The antibody Fv covers a surface of a bacterial YCII-related domain-containing protein that runs from a loop and helix (P11 to L21), across F40 and the adjoining G42–D43 turn, to a strand carrying E160 and D163. All structures and binding effects described here come from computational prediction, and none has been measured.

Target sequence: MEFFCYHRDRPGSLPLREKLLEEHWSYMDRFSLIARGPTFGGDVLAGSVHIVDVPDAAAARAFAFDEPCYQAGAYRDVLVRRWRNVLGRTMWDFPGAGGHLVLGFGCGEPVDLQPVRADGLVAYGPLLSDDGSQWLGTAALVRSEDPAAVLSVDRYDAVEVHDWQPGGRR

Starting Fv: VH: QVQLVQSGAEVKKPGASVKVSCKASGYALHLYATGWFRQAPGQGLEWIGDILLFLGRINYNEIFKGKATMTADTSTNTAYMELSSLRSEDTAVYYCSRRDDETRGLYWGQGTLVTVSS VL: DIQMTQRPDSLSASVGDRVTMSCKSSQSLLDLFDKKNYLTWYQQKPGQPPKLLIYWASTRESGVPDRFSGSGSGTDFTFTISSLQPEDIATYYCQNALTASSTFGQGTKVEIK

This is the structural model for those sequences.
């Protein structure tokens, strides 16, 4: 069962993340990741994507909260959502340069359950409630000059685009 | 106290290259993004790029790709920006900057005048 | 890239006048999570680097006089000097601080009559 985790950095977090880098990597090696990597607002570190395959929502929250940098206070919060891997692959099956995290937040009738086009998609899928019964939006990692175009933007309450690069020691 | 001190003014001929230095004090350079800008005489500010070493992140303005090269030396806490194939229109003051993580405001070095003339 | 357009290109006013200038961005500068508008204002005097005055569209940097203020949200922003002083002769820039490309407006040059 896949979950989208997005840890959001406190300002000035990077020195603490540097001190804990090996602990963070050793922690992540215990899990099956779909994708990972830091996000940026401008040239400032904003957060880290951690898309993980775990048995259930409780395991996803344990994964997100027990993470060494979260425990040490480097992150201000974490978004945890059930997420369905529409592409059926990991970011390592599609290696390349950085791109963008695209987040669409919404409710009600599902949209964008399948991508309109596959060009530049690293990861794509709906954000769901823990039991999978409610559509809550869409999360994608994409290499595109127009990253927001992967979503029907006017169908969402909010759309965010963050610069993203692949992370981890692999 | 955060400070950025740049190398002195340079006079170059067309076709040469120049390397501007930016020594940081009061913080560890590799853990913060360093930006580079230029300002031609009487003109506005033009973003060249930024570099965040610890995460291996380097961004260039498209018009400077292949023209500018940003590097840094963590042992001396110094950032560098090199311009190649200089032309007279590259005559400008070149600035390094550091962005505040919370406000995202820029704090600037004193500037380095690069003059390109025959 | 987010384009930043300032108006006017220049203005001339007397000491004590209220001075305003505008900045428009091609895309919203509002961060939806922290609800801040990442728009920054700088003052630049001849021969000097830019000096930060206002961040998050409306918050004054420490040590900046009360006569400097900013307002606006989304794509439309205003910078005001409530009572122009002789030392305020400068060019003023707005800047996108939301995205990786750190784009500046073309500047507004302020002169004394």
């Amino acid at each position: 069962m896949e979950f989208f985790c997005y840890h959001r950095d406190r300002p000035g977090s990077l020195p603490l993340r540097e001190k804990l880098l090996e602990e963070h990597w050793s922690y992540m090696d215990r899990f099956s990741l779909i994708a990972r990597g830091p996000t940026f607002g401008g040239d400032v570190l904003a957060g880290s994507v951690h898309i993980v395959d775990v048995p259930d929502a409780a395991a996803a929250r344990a994964f997100a909260f027990d993470e060494p940098c979260y425990q040490a206070g480097a992150y201000r919060d974490v978004l945890v959502r059930r997420w369905r891997n529409v592409l059926g692959r990991t970011m390592w099956d599609f290696p390349g340069a950085g791109g963008h995290l695209v987040l669409g937040f919404g409710c009600g009738e599902p949209v964008d359950l399948q991508p309109v086009r596959a060009d530049g998609l690293v990861a794509y899928g709906p954000l769901l409630s823990d039991d999978g019964s409610q559509w809550l939006g869409t999360a994608a990692l994409v290499r595109s000059e127009d990253p927001a175009a992967v979503l029907s933007v006017d169908r969402y309450d909010a759309v965010e685009v963050h610069d993203w690069q692949p992370g981890g020691r692999r | 106290q955060v400070q950025l001190v740049q190398s002195g003014a340079e006079v170059k001929k067309p076709g040469a290259s120049v390397k501007v230095s930016c020594k940081a004090s009061g913080y560890a350079l590799h853990l913060y993004a360093t930006g580079w800008f230029r300002q031609a005489p009487g003109q506005g500010l033009e973003w060249i790029g930024d570099i965040l070493l610890f995460l291996g992140r380097i961004n260039y303005n498209e018009i400077f790709k292949g023209k500018a090269t940003m590097t840094a030396d963590t042992s001396t806490n110094t950032a560098y920006m090199e311009l190649s194939s200089l032309r007279s229109e590259d005559t400008a003051v070149y600035y390094c900057s550091r962005r505040d993580d919370e406000t995202r405001g820029l704090y600037w070095g004193q500037g380095t005048l690069v003059t390109v003339s025959s | 890239d987010i384009q930043m357009t300032q108006r006017p290109d220049s203005l001339s006013a007397s000491v004590g006048d209220r001075v305003t200038m505008s900045c428009k961005s091609s895309q919203s500068l509002l961060d939806l999570f922290d609800k801040k508008n990442y728009l920054t204002w700088y003052q630049q005097k001849p021969g000097q680097p830019p000096k930060l005055l206002i961040y998050w569209a409306s918050t004054r940097e420490s040590g900046v006089p009360d006569r400097f203020s900013g307002s606006g949200s989304g794509t439309d922003f205003t910078f005001t000097i409530s009572s122009l002083q002789p030392e305020d002769i400068a060019t003023y820039y707005c800047q996108n601080a939301l995205t990786a490309s750190s784009t500046f407006g073309q500047g507004t040059k302020v002169e004394i009559k």

Binder residues carry the prefix H: (heavy chain) or L: (light chain), and target residues carry none. Numbering is sequential along each chain and follows no antibody scheme. Each candidate is compared with its parent, the best design up to that point.

## Candidate 1

L:L32F raises computed binding. In CDR-L1, leucine touches A158, whereas phenylalanine also reaches E160, suggesting that the ring covers more of this strand. This candidate becomes the parent.

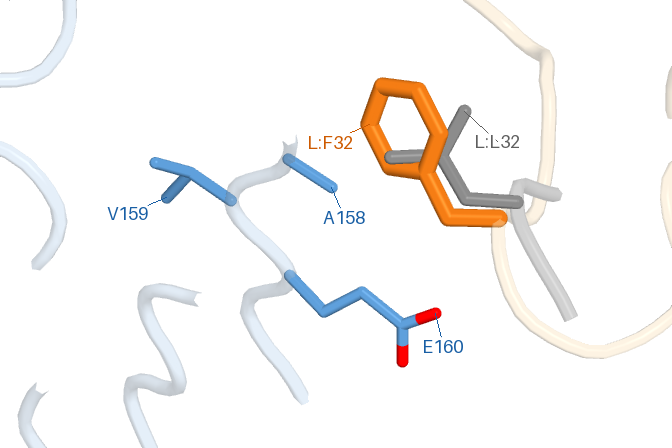
L:L32F beside A158, V159 and E160, with the old side chain in gray, the new one in orange and target residues in blue. The close-ups each come from a single predicted structure, whose polar contacts are dashed; a bond that most other predictions lack is treated as absent in the text.

## Candidate 2

With H:L52F, computed binding goes down sharply. The CDR-H2 leucine rests against L14, but the mutant has no reliable pose. The ring may be hard to accommodate among this parent's neighboring residues. The parent is kept.

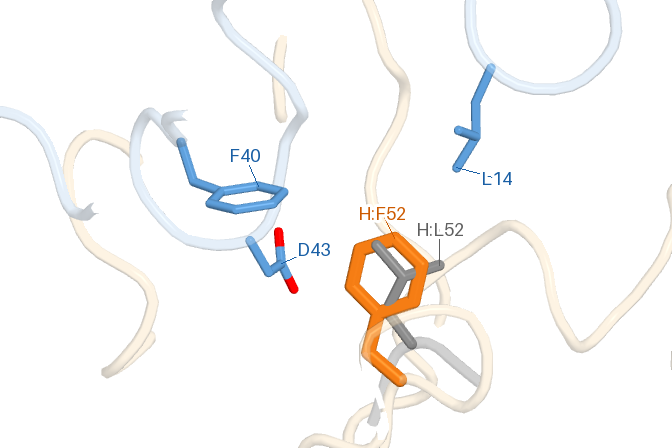
H:L52F with L14, F40 and D43.

## Candidate 3

H:L52Y + H:R99K + L:F32N + L:A100K causes a large drop in computed binding. H:Y52 contacts F40 instead of L14, and H:F54 loses E18 and L21. In CDR-H3, H:K99 trades the arginine's salt bridge with D43 for a hydrogen bond to the G42 backbone, while H:R57 picks up D43. L:N32 loses A158, and L:K100 extends to D43. Looser helix packing may contribute, but no mutation is isolated, and none is retained.

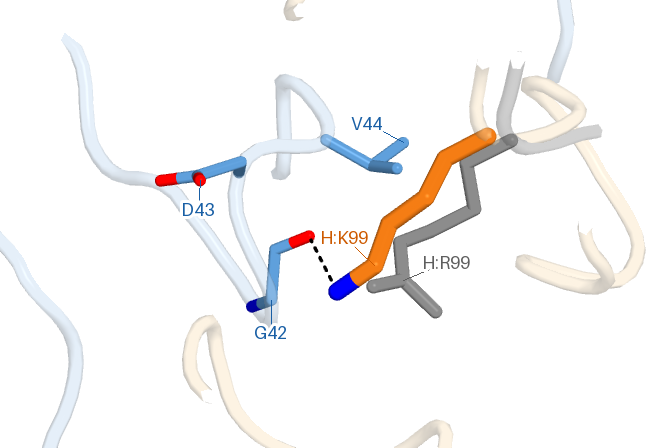
H:R99K with G42, D43 and V44.

## Candidate 4

H:F54N + L:F32Y + L:F33Q + L:A100Q sends computed binding far down. In the parent, H:F54 covers L14, E18 and L21, and L:F33 lies against Y6, R8, F105 and E160. Both rings give way to polar amides, but without a dependable pose the loss cannot be traced to either. The parent stands.

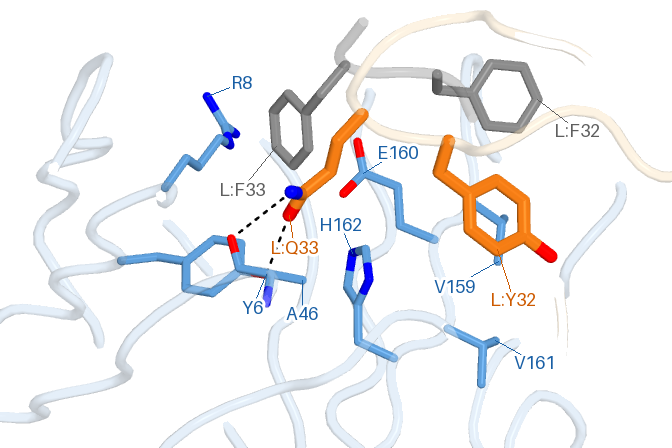
L:F33Q + L:F32Y with Y6, R8, A46 and V159 to H162.

## Candidate 5

Computed binding falls steeply for H:L52F + L:L30Y, and the pose is again uncertain. L:L30 has no stable target contact in the parent. H:L52F alone produces a similar result, so the tyrosine offers no evident rescue, and the pair is discarded.

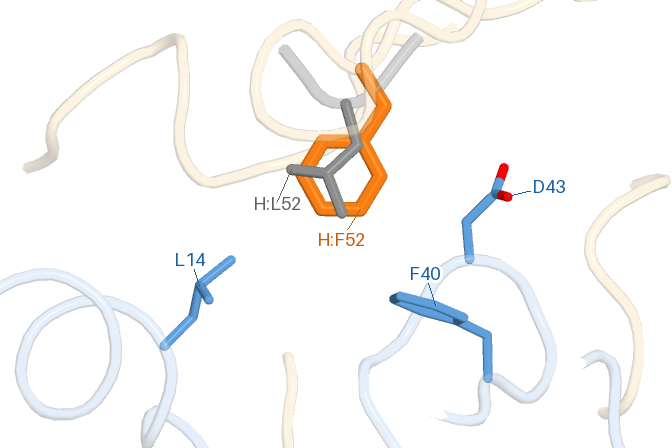
H:L52F shown with L14, F40 and D43.

## Candidate 6

H:R57I + L:L98F lowers computed binding greatly. H:R57 lies on F40, hydrogen-bonds to the G42 backbone and forms a salt bridge with D163, and isoleucine can make neither polar interaction. L:L98 in CDR-L3 binds G42 backbone to backbone, so its side chain's role is less clear. No trustworthy pose emerges, and the parent is unchanged.

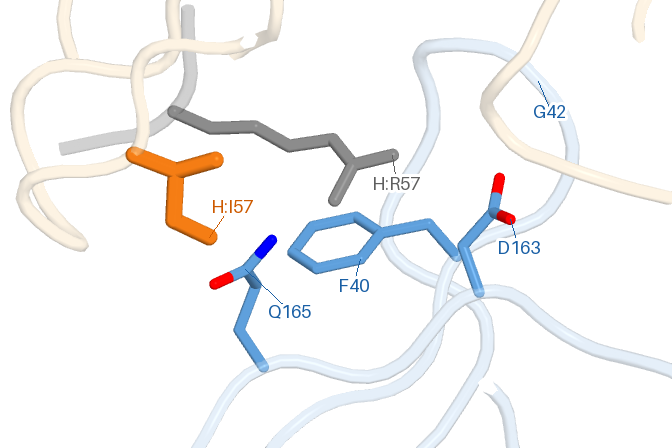
H:R57I with F40, G42, D163 and Q165.

## Candidate 7

With H:L55Y + L:F33Q, computed binding goes up sharply. H:Y55 keeps the leucine's contacts with L14, F40 and L45 and its backbone hydrogen bond to Q165, and adds P38. The larger ring plausibly fills this hydrophobic patch better. L:Q33 contacts R8 and H162, a polar setting suited to an amide, while giving up Y6, F105 and E160.

Elsewhere, H:R57 gains a hydrogen bond to Q165, while H:L52 loosens from L14 and L:F32 from A158. The two mutations cannot be credited separately, and both pass into the new parent.

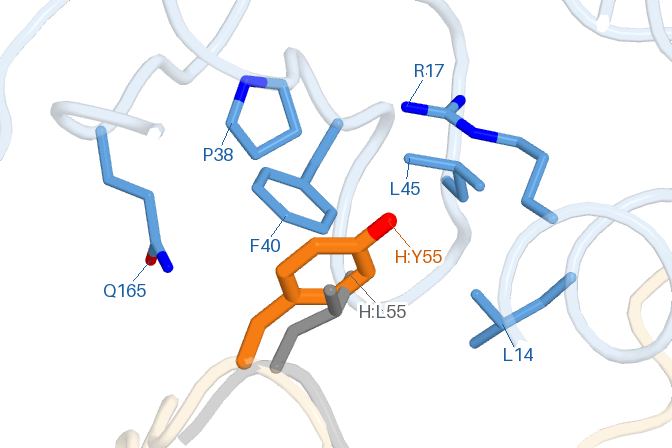
H:L55Y with L14, R17, P38, F40, L45 and Q165.

## Candidate 8

H:F54V + H:E102V brings computed binding down. H:V54 keeps L14 but no longer reaches E18 or L21, and H:L31 also loses L14. H:V102 touches P11 just as glutamate does. Reduced coverage of the helix is the likelier cause, and the parent is retained.

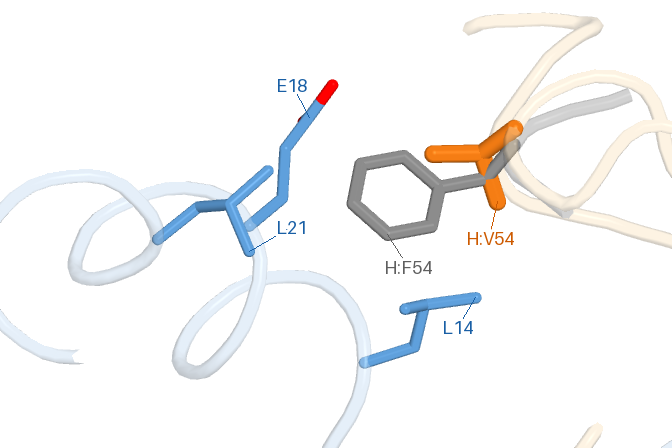
H:F54V with L14, E18 and L21.

## Candidate 9

Computed binding goes up with H:D50S + H:L52F + H:F54Y + L:F32L. H:S50 removes a negative charge next to D43, probably easing repulsion. H:F52 packs against L14, F40 and D43, which leucine only grazes. H:Y54 holds L14 and E18 but loses L21. L:L32, restored to its starting identity, contacts E160, and L:Q33 gains Y6 and a hydrogen bond to H162.

H:L52F, damaging earlier, is thus accommodated here. The smaller, neutral H:S50 or the tyrosines nearby may allow this, although no candidate separates these possibilities. All four mutations are carried forward.

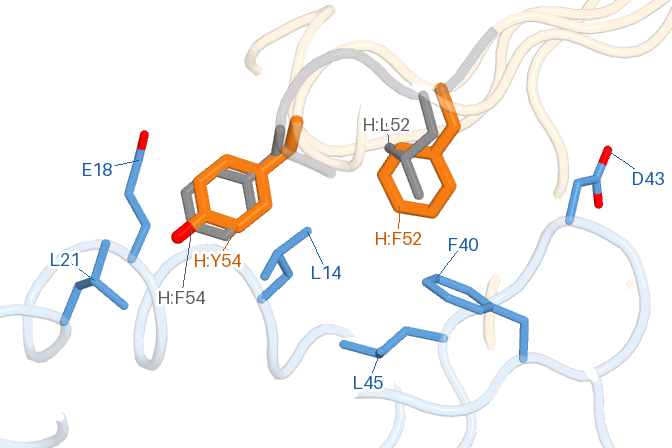
H:F54Y + H:L52F with L14, E18, L21, F40, D43 and L45.

## Candidate 10

H:E102Y leaves computed binding about level. Both side chains touch P11, suggesting that this contact does not depend on charge. A new hydrogen bond involving the backbone between L:Q33 and R76 brings no clear benefit, and the parent stays.

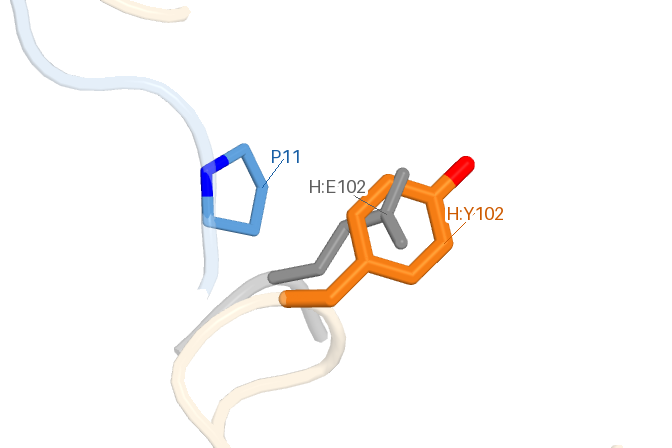
H:E102Y with P11.

## Candidate 11

Computed binding is essentially unchanged by H:A33S. The CDR-H1 serine keeps alanine's contact with D43 and adds a hydrogen bond to it. That bond may only repay the cost of removing water from the hydroxyl. The mutation is not adopted.

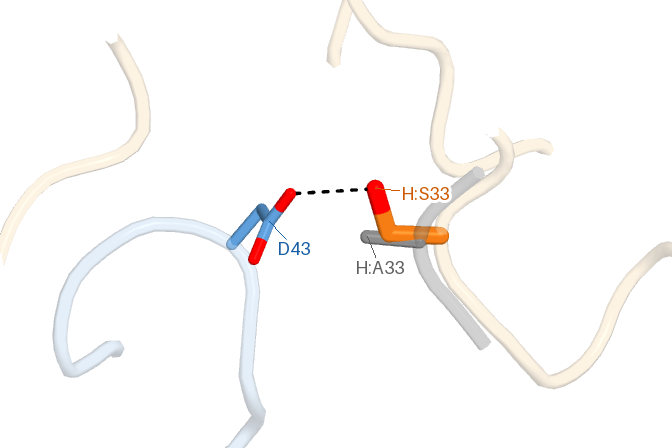
H:A33S with D43.

## Candidate 12

For H:R57L + H:D101Q, computed binding goes down. H:L57 still touches F40 and Q165 but loses the D163 salt bridge and the Q165 hydrogen bond. H:Q101 loses P11 and aspartate's hydrogen bond to the G12 backbone. The hydrogen bonds from H:Y55 to Q165 and from H:R104 to G41 also disappear. Packing apparently cannot replace this polar network, and the parent is kept.

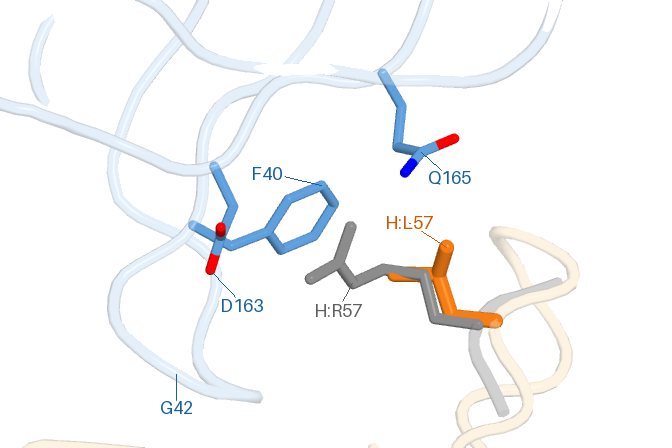
H:R57L with F40, G42, D163 and Q165.

## Candidate 13

H:S50H + H:R57K + H:D101S + L:A100F drives computed binding far down. Larger side chains replace small ones beside D43 and G42, lysine keeps arginine's charge without its hydrogen-bonding geometry, and the aspartate that binds G12 is removed. Any of these could matter, since the pose is too uncertain to interpret. None is retained.

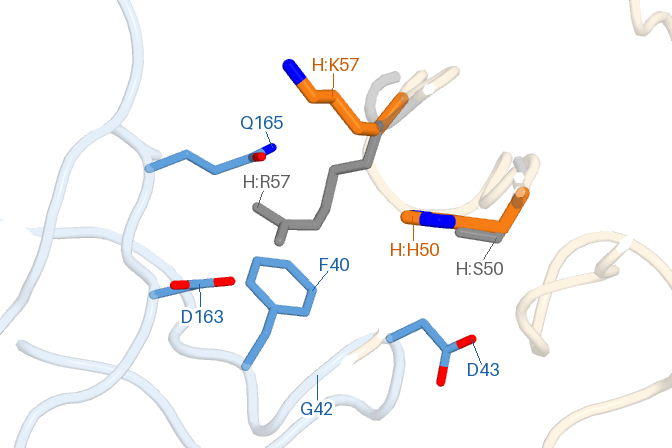
H:R57K + H:S50H with F40, G42, D43, D163 and Q165, the candidate superposed on the parent's pose.

## Candidate 14

H:Y32F + H:S50R + H:R57G + L:A100S gives a large decrease in computed binding. H:R50 forms a salt bridge with D43, but H:R99 loses its own, so the bridge is only exchanged. H:G57 gives up F40, D163 and Q165, a plausible major cost. H:F32 loses tyrosine's faint contacts with G12 and P15, and L:S100 only brushes the turn. The parent remains.

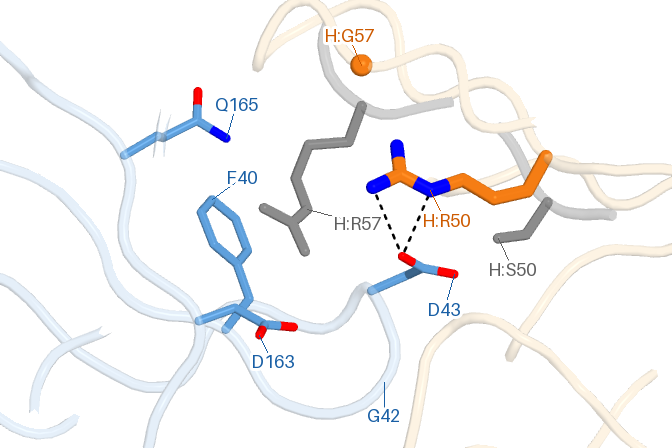
H:R57G + H:S50R with F40, G42, D43, D163 and Q165.

## Candidate 15

Under H:F52E + H:Y54D + L:L32N + L:L98K, computed binding drops markedly. Carboxylates replace the rings that cover L14 and lie near D43 and E18, so lost packing and charge repulsion are both plausible. No reliable pose confirms this or clarifies the light-chain changes, and the candidate is set aside.

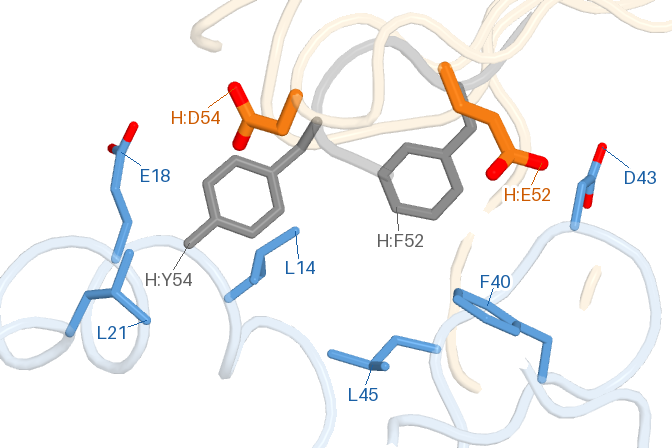
H:F52E + H:Y54D with L14, E18, L21, F40, D43 and L45, the candidate superposed on the parent's pose.

## Candidate 16

H:Y54L + H:R104N + L:Q33F + L:T99S takes computed binding down by a wide margin. H:L54 only skims L14 and E18, and H:N104 loses arginine's hydrogen bond to the G41 backbone and most of its V44 contact. L:F33 keeps R8 but forfeits glutamine's hydrogen bonds to Y6, H162 and the A46 backbone. L:S99, like threonine, is marginal. The losses span both chains and cannot be apportioned, and the parent is kept.

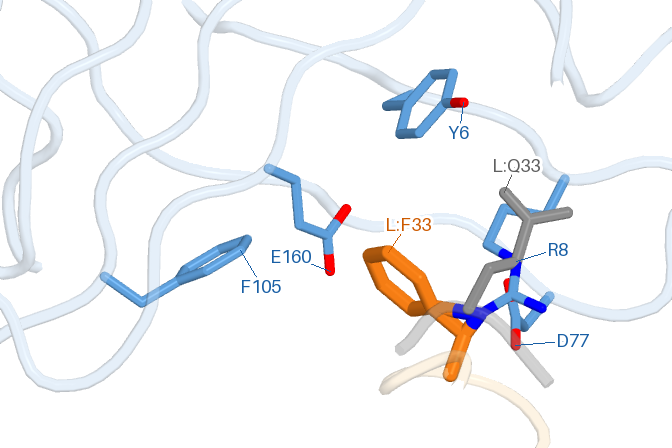
L:Q33F with Y6, R8, D77, F105 and E160, the parent superposed on the candidate's pose.

## Final design and target preferences

Candidate 9 is the best design overall, with a confidently predicted interface and computed binding far above that of the start. Its net mutations are H:D50S + H:L52F + H:F54Y + H:L55Y + L:F33Q.

Final Fv: VH: QVQLVQSGAEVKKPGASVKVSCKASGYALHLYATGWFRQAPGQGLEWIGSIFLYYGRINYNEIFKGKATMTADTSTNTAYMELSSLRSEDTAVYYCSRRDDETRGLYWGQGTLVTVSS VL: DIQMTQRPDSLSASVGDRVTMSCKSSQSLLDLQDKKNYLTWYQQKPGQPPKLLIYWASTRESGVPDRFSGSGSGTDFTFTISSLQPEDIATYYCQNALTASSTFGQGTKVEIK

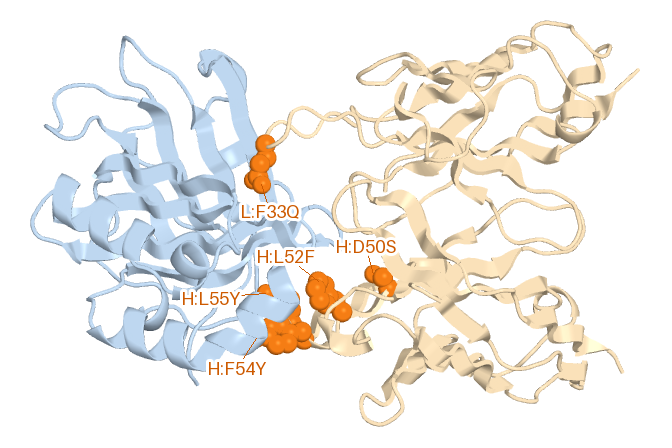
The final complex, with the target in pale blue, the binder in pale orange and side chains that differ from the start as orange spheres.

The predictions favor an aromatic CDR-H2, with H:F52, H:Y54 and H:Y55 together covering L14, E18, P38, F40 and L45, next to H:H30 and H:L31 on the helix. The ring at H:52 depends on context and is favored only alongside H:S50 and both tyrosines.

Around this core, they favor arginine at H:57 for D163 and Q165, at H:99 for D43, and at H:104 for G41 and V44. Aspartate at H:101 and glutamine at L:33 supply further hydrogen bonds, while small, neutral residues at H:50 and L:100 suit the G42–D43 turn. H:33 tolerates serine and H:102 tyrosine, without gain.

The predictions disfavor nonaromatic residues at H:54, replacement of H:R57, acidic groups in the aromatic cluster and bulky residues at H:50 or L:100. These preferences come from combined mutations, so each is an inference about the individual position.